# Mutating a minibinder against a DUF1492 domain-containing protein

The target is a DUF1492 domain-containing protein.

Target sequence: MRPKDYLSQVRHIDNEIDSKIKLLEDLRARAMSIGSLEVKDKVQSSGGLDFSDWMDRYVDLQKEVTDKVDELIDLKQRIISQIDRMENPLYRLILVSRYLRDMRLGEIAARYNYNYGYIKNAHGNALLEFKEKNPEVFHD

Starting binder: MRKYFYSSKHRKEGFEIAREFVRAARSLDESDKKELGEEFFEAFDEAMKNGSEESIEELKEAFEKLKRKLS

Backbone model:
Amino acid sequence: MRPKDYLSQVRHIDNEIDSKIKLLEDLRARAMSIGSLEVKDKVQSSGGLDFSDWMDRYVDLQKEVTDKVDELIDLKQRIISQIDRMENPLYRLILVSRYLRDMRLGEIAARYNYNYGYIKNAHGNALLEFKEKNPEVFHD
Amino acid sequence: MRKYFYSSKHRKEGFEIAREFVRAARSLDESDKKELGEEFFEAFDEAMKNGSEESIEELKEAFEKLKRKLS
């Protein structure tokens, strides 16, 4: 696994959480509609599930979201510790900004008054140091 | 982003209350399910986002309304 792929897990889990939250909103709306529908319309819109079955699914999905949020927090804390192993302070700033704050490299350059090409090159070198300082994470 | 505050202690209690609510709500007529369900799940969403003791107490109050309807 490349360092960029490992660090990008933060964004992927975060996007998964956002998608599940949208699904929660859909399930809640369906459960409330089932509760107000006549029998004939209920079967058509729910696929045969009653209101309580939809509410059970909502609670299950909410637990799944909460578990994923806990996973994200644990991953971020681990990544912070792994970045702290690095010696170069600019490389640490780039990785925190890019992967924990979800800033694009252009935004990092603008915010900290660096040339974009310099930050782009430094980002590549930061990933190399991250891999070097965290050998237990990366298998050759 | 979609920030949940994460007091896992209170959220675990909220899940337990929500499962009891769903089981008990099977006895309600459809109009009561919609009314009490909307109120309860609004409080549940807030409890999961917030995680505060106050939000859990509001959730308990919403469940007590269901219990009174069933008694």

All structures here are predicted, and each effect comes from comparing computed interfaces rather than from measurement.

## K34V and F44T

Together, K34V and F44T are predicted to be neutral. Both lie in the binder's second helix. V34 packs against target G35 and F51, where lysine only grazed S36. T44 trades the ring's packing on target Y58 and Q62 for hydrogen bonds to Q62. Gains and losses may cancel, and the baseline stays.

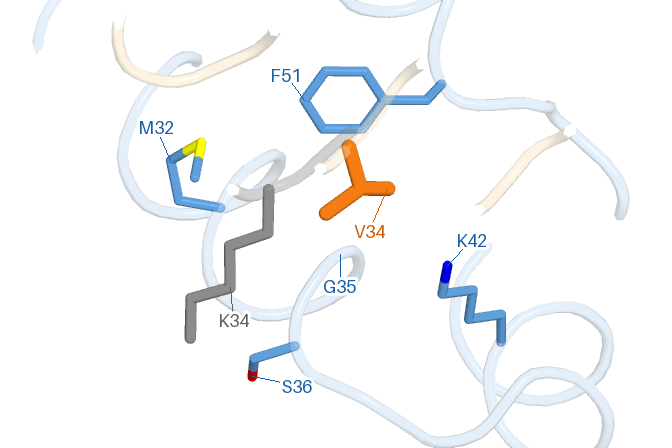
K34V near target G35, S36 and F51, with the old side chain gray, the new one orange and target residues blue. Each close-up shows one of several predicted models, with close polar atoms joined by dashes; some don't hold up in repeat predictions, and the text doesn't count them.

## F15T, E30Q and D45W

The F15T, E30Q, D45W mutant underperforms in silico and has no reliable pose. F15, in the first helix, covers target Q62, K63 and T66, while D45 forms a salt bridge with target R28 and a hydrogen bond to Y58. Shrinking the first or neutralizing the second could explain the loss. E30 has no consistent contact to lose.

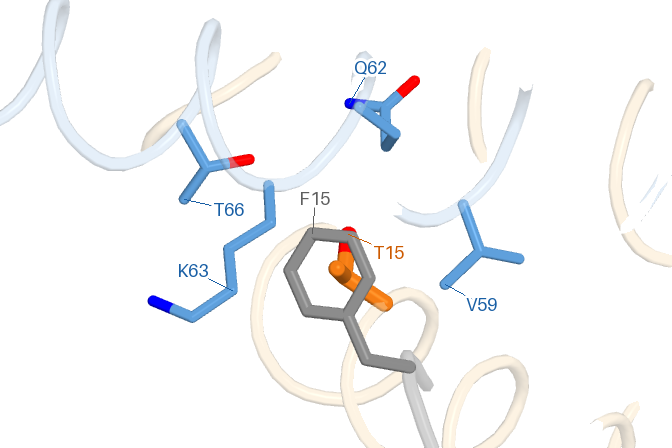
F15T with target V59, Q62, K63 and T66.

## R19M and F44A

Combining R19M with F44A is predicted to diminish binding, and the model cannot place the binder with confidence. Methionine cannot reproduce the salt bridge from R19 to target D60. Alanine offers neither the packing of F44 nor the side-chain hydrogen bonding of threonine. Either loss may matter.

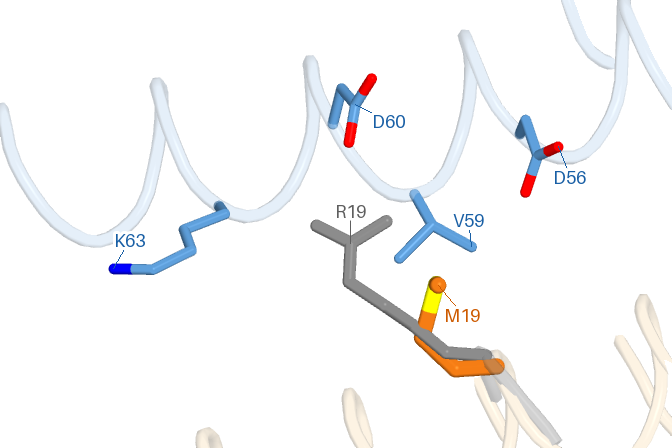
R19M laid onto the baseline pose, with target D56, V59, D60 and K63.

## A18I and E38D

A18I with E38D is predicted to be strongly deleterious, leaving the pose uncertain. A18 sits against target V59, where a larger, branched side chain may not fit. Aspartate also shortens the side chain with which E38 reaches target M32.

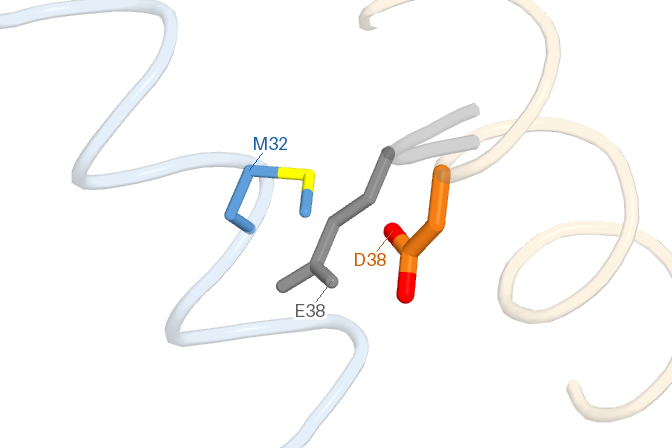
E38D with target M32.

## A18G, R19E and E30R

The mutant carrying A18G, R19E and E30R is predicted to bind far more weakly, and no dependable pose emerges. Glycine removes the methyl group resting on target V59 and tends to destabilize helices. E19 would face target D60 with a like charge. These seem likelier causes than the change at 30, although none is isolated.

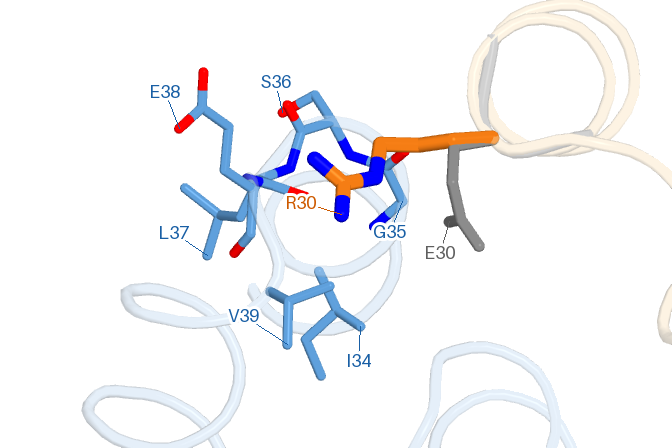
E30R laid onto the baseline pose, with target residues I34 through V39.

## Y4I, R11E and M48L

Y4I, R11E and M48L together are predicted to boost binding, and all three enter the baseline. The contacts do not readily explain why. In the binder's N-terminal loop, I4 loses the tyrosine's packing on target I21. E11 packs on target T66, which arginine only brushed, but approaches the like charges of D67 and D70. L48 keeps the contact with target Q62.

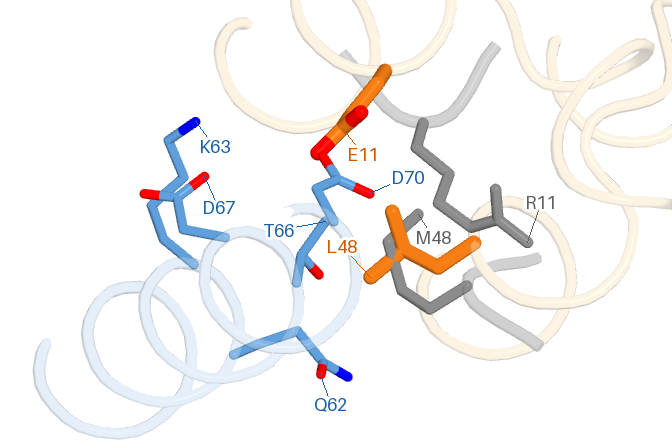
R11E and M48L with target Q62, K63, T66, D67 and D70.

## F41Q and L48M

With F41Q and L48M, the binder underperforms severely in silico and lacks a trustworthy pose. F41 projects from the second helix onto target M55, Y58 and V59, a hydrophobic patch poorly suited to a polar amide. Because L48M merely restores the starting residue, F41Q is the likelier cause.

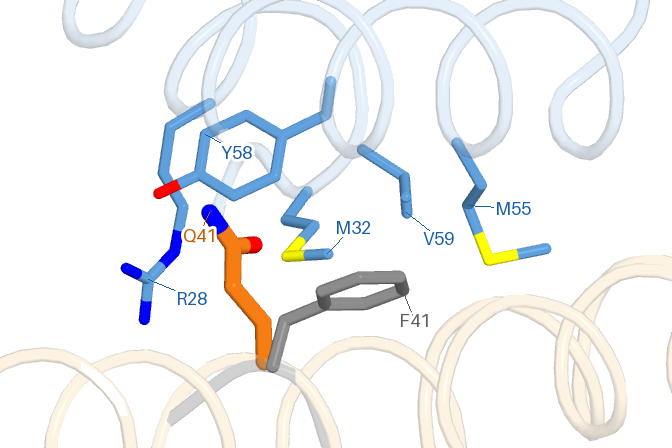
F41Q laid onto the baseline pose, with target R28, M32, M55, Y58 and V59.

## F15I and E30K

The F15I, E30K mutant is predicted to bind more tightly and becomes the baseline. I15 retains packing on target K63 and T66, though it covers less than phenylalanine. E30 lay near the like charge of target D50, whereas K30 forms a salt bridge with target E38, so the charge reversal plausibly helps. Binder Y6 also gains packing on target D70 and I73 and a hydrogen bond to D74.

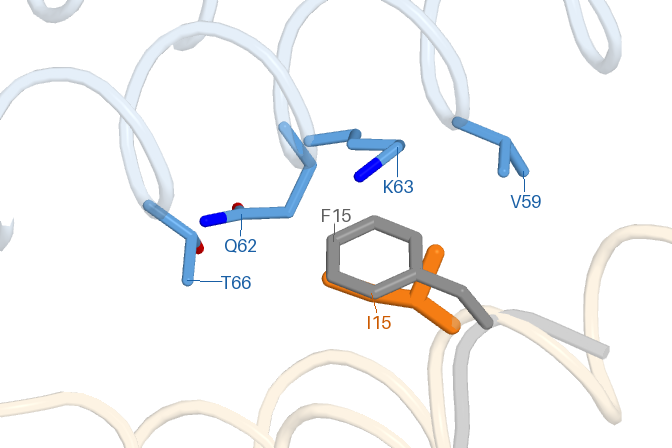
F15I with target V59, Q62, K63 and T66.

## R2E and I15W

Pairing R2E with I15W is predicted to diminish binding sharply, and the pose becomes unreliable. In this baseline, loop residue R2 forms salt bridges with target D14 and D18 and packs on I17 and I21. Glutamate would turn that attraction into repulsion. Tryptophan may also be too bulky for a site that accepts phenylalanine and isoleucine.

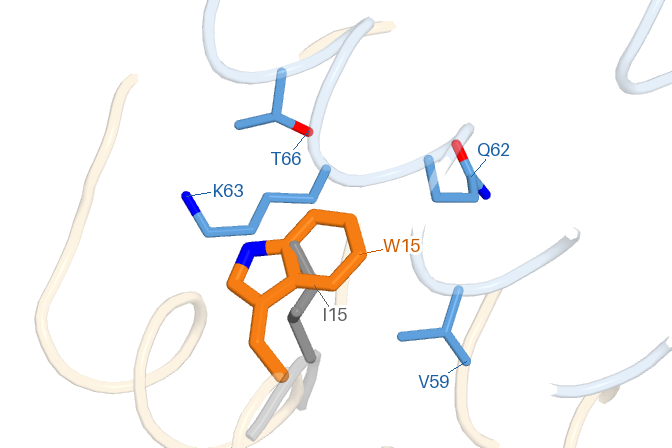
I15W with target V59, Q62, K63 and T66.

## F5Y and E42H

F5Y plus E42H is predicted to leave binding essentially unchanged, so neither is kept. Either ring at 5 only skims target V69 and I73, and either side chain at 42 only skims target R28. Such marginal contacts probably contribute little.

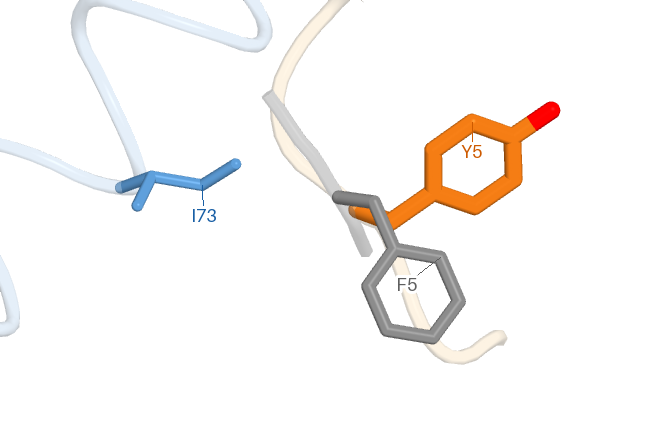
F5Y with target I73.

## E42Y and F44L

E42Y and F44L together prove strongly deleterious in the prediction, which yields no convincing pose. Leucine may fit target Y58 and Q62 less well than the flat ring of F44, and it cannot hydrogen-bond as threonine does. Alternatively, tyrosine at 42 may crowd target R28, although histidine is tolerated there.

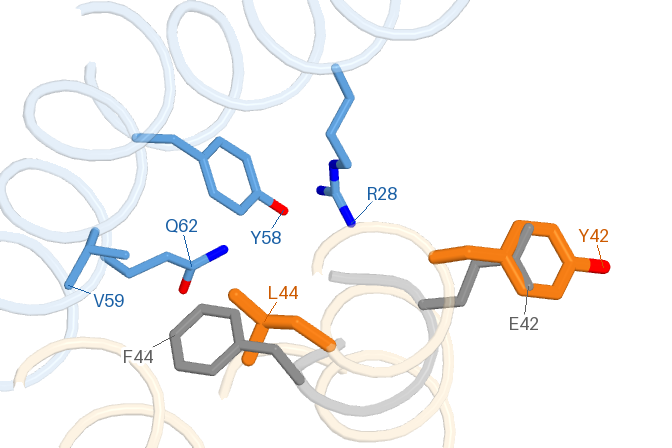
F44L and E42Y with target R28, Y58, V59 and Q62.

## V22I and G37F

The V22I, G37F mutant is predicted to bind much more weakly, and its placement is uncertain. V22 already packs on target M55 and D56, and G37 lies just within reach of target F51. Both mutations add bulk, which may keep the binder's helices from seating.

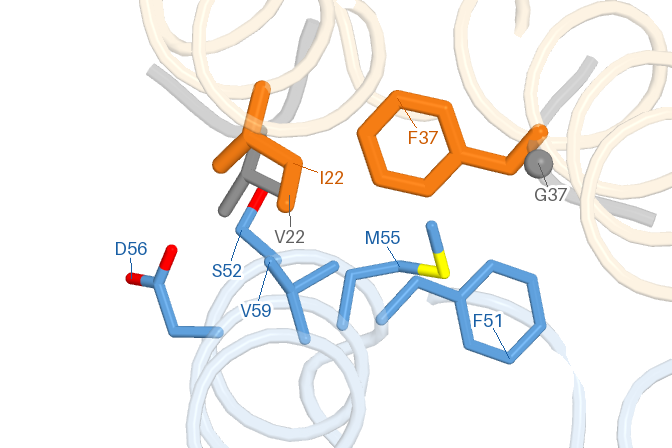
V22I and G37F with target F51, S52, M55, D56 and V59.

## F5Y and D45P

F5Y with D45P underperforms the baseline in silico. P45 packs on target R28 and Y58 but loses the salt bridge and hydrogen bond that aspartate made with them, and proline may distort the second helix. Binder Y6 also loses its packing on target D70 and I73. Since F5Y appeared in a neutral mutant, D45P is the likelier cause.

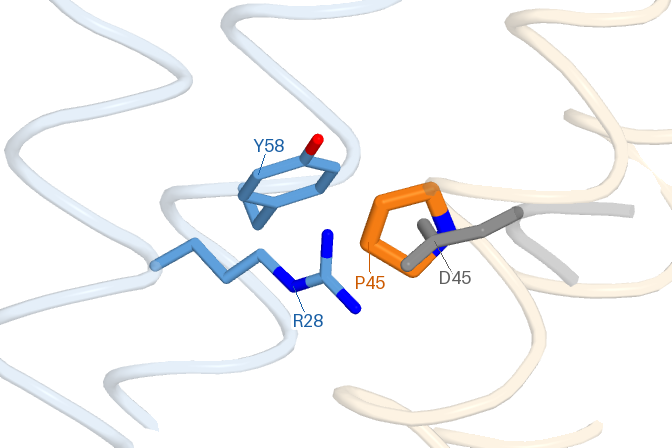
D45P with target R28 and Y58.

## I4R and E38K

I4R and E38K are jointly predicted to be beneficial, and both join the baseline. I4 only brushed target I73. R4 forms salt bridges with target D14 and D18, hydrogen-bonds to the D14 backbone, and packs on I17, V69 and I73. Arginine's long chain and charged tip suit this mixed hydrophobic and acidic surface. K38 makes only glancing contact with target F51, so R4 probably supplies most of the gain.

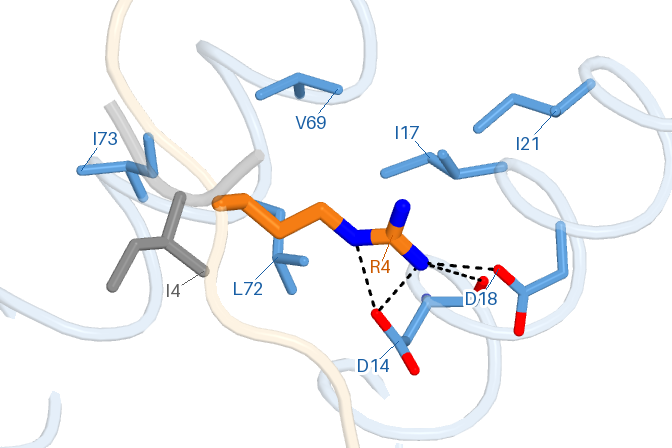
I4R with target D14, I17, D18, I21, V69, L72 and I73.

## H10N and A25L

H10N with A25L is predicted to diminish binding greatly. Neither residue at 10 holds a target contact. A25 only grazed target M55, while L25 packs on target S52. The binder shifts, and R4 loses target D14, I17 and D18, suggesting that added bulk in the first helix displaces the distant loop.

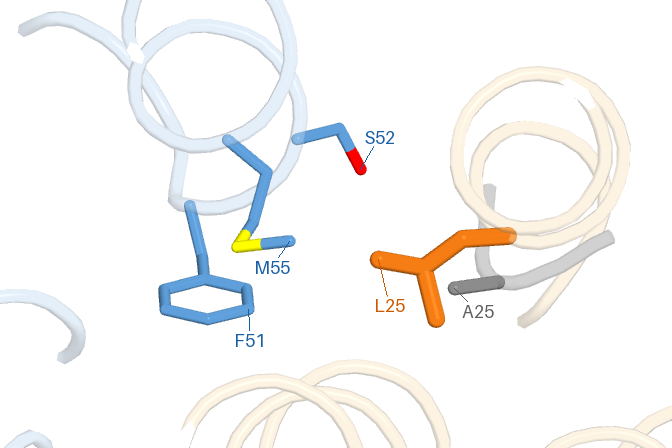
A25L with target F51, S52 and M55.

## K12Y, V22I and L59V

Combining K12Y, V22I and L59V gives a mutant that underperforms by a wide margin in silico. Where K12 barely reached target D70, Y12 hydrogen-bonds to D67 and D70 and packs on T66. I22 adds contact with target V59, while binder position 59, in the third helix, stays off the interface. However, the pose shifts, R2 loses its salt bridge to target D18, and R4 loses target D14 and I17. These losses apparently outweigh the new contacts.

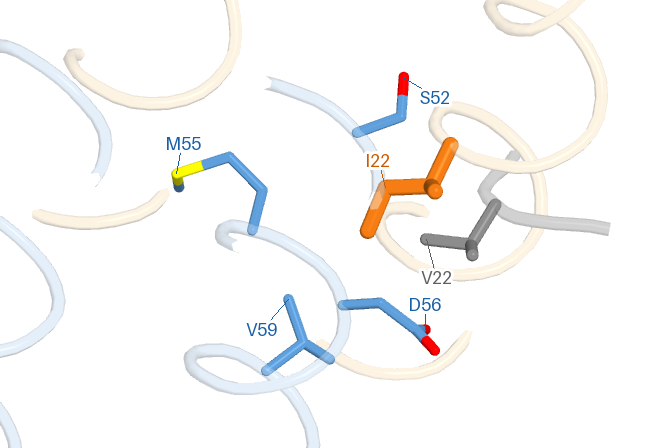
V22I with target S52, M55, D56 and V59.

## K12Y, E20A and K49E

The K12Y, E20A, K49E mutant is predicted to bind more weakly. Positions 20 and 49 make no consistent target contact before or after. Y12 again hydrogen-bonds to target D67 and D70, and R4 again loses contacts, here with target D14, I17 and D18. The repetition suggests that Y12 competes with the loop's placement, though it is never tested alone.

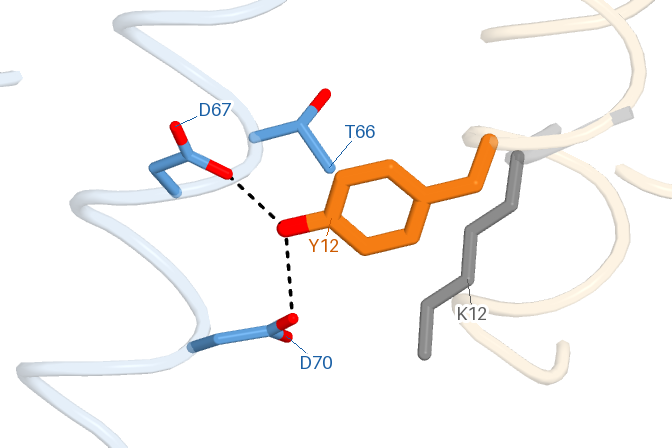
K12Y with target T66, D67 and D70.

## The resulting design

The best design is the baseline established by I4R and E38K. It carries Y4R, R11E, F15I, E30K, E38K and M48L relative to the start, far outperforms it in silico, and has a confidently predicted interface.

Final binder: MRKRFYSSKHEKEGIEIAREFVRAARSLDKSDKKELGKEFFEAFDEALKNGSEESIEELKEAFEKLKRKLS

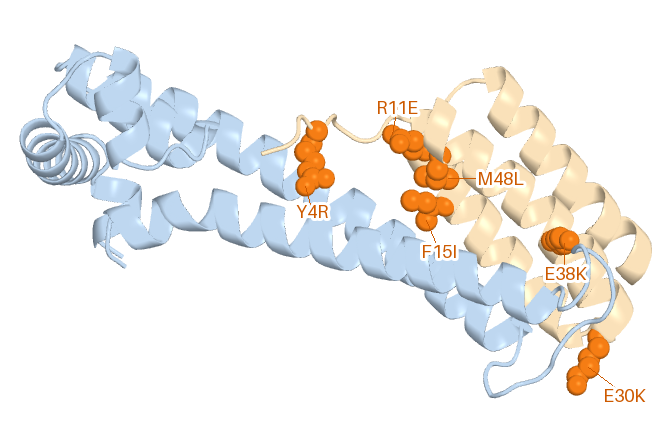
The final complex, with the target pale blue, the binder pale orange and side chains that differ from the start as orange spheres.

## What the target wants from a binder

The predictions favor a hydrophobic center, with F41 on target W54, M55, Y58 and V59, supported by F21 and compact side chains at 18 and 22. Along target Q62, K63 and T66, they favor isoleucine at 15, phenylalanine at 44 and leucine at 48, although threonine at 44 is tolerated alongside K34V.

Around this center, they favor complementary charges: R2 and R4 at target D14 and D18, R19 at D60, R26 at D56, and D45 at R28. In the loop, Y6 and S7 add hydrogen bonds to target D74 and D70, respectively.

Mostly on the evidence of combined mutations, the predictions disfavor acidic residues at 2 and 19, a polar residue at 41, glycine at 18, proline at 45, and added bulk at 18, 22, 25 and 37. New contacts, such as those of Y12, appear not to pay when R4 loses its hold on the target's acidic patch.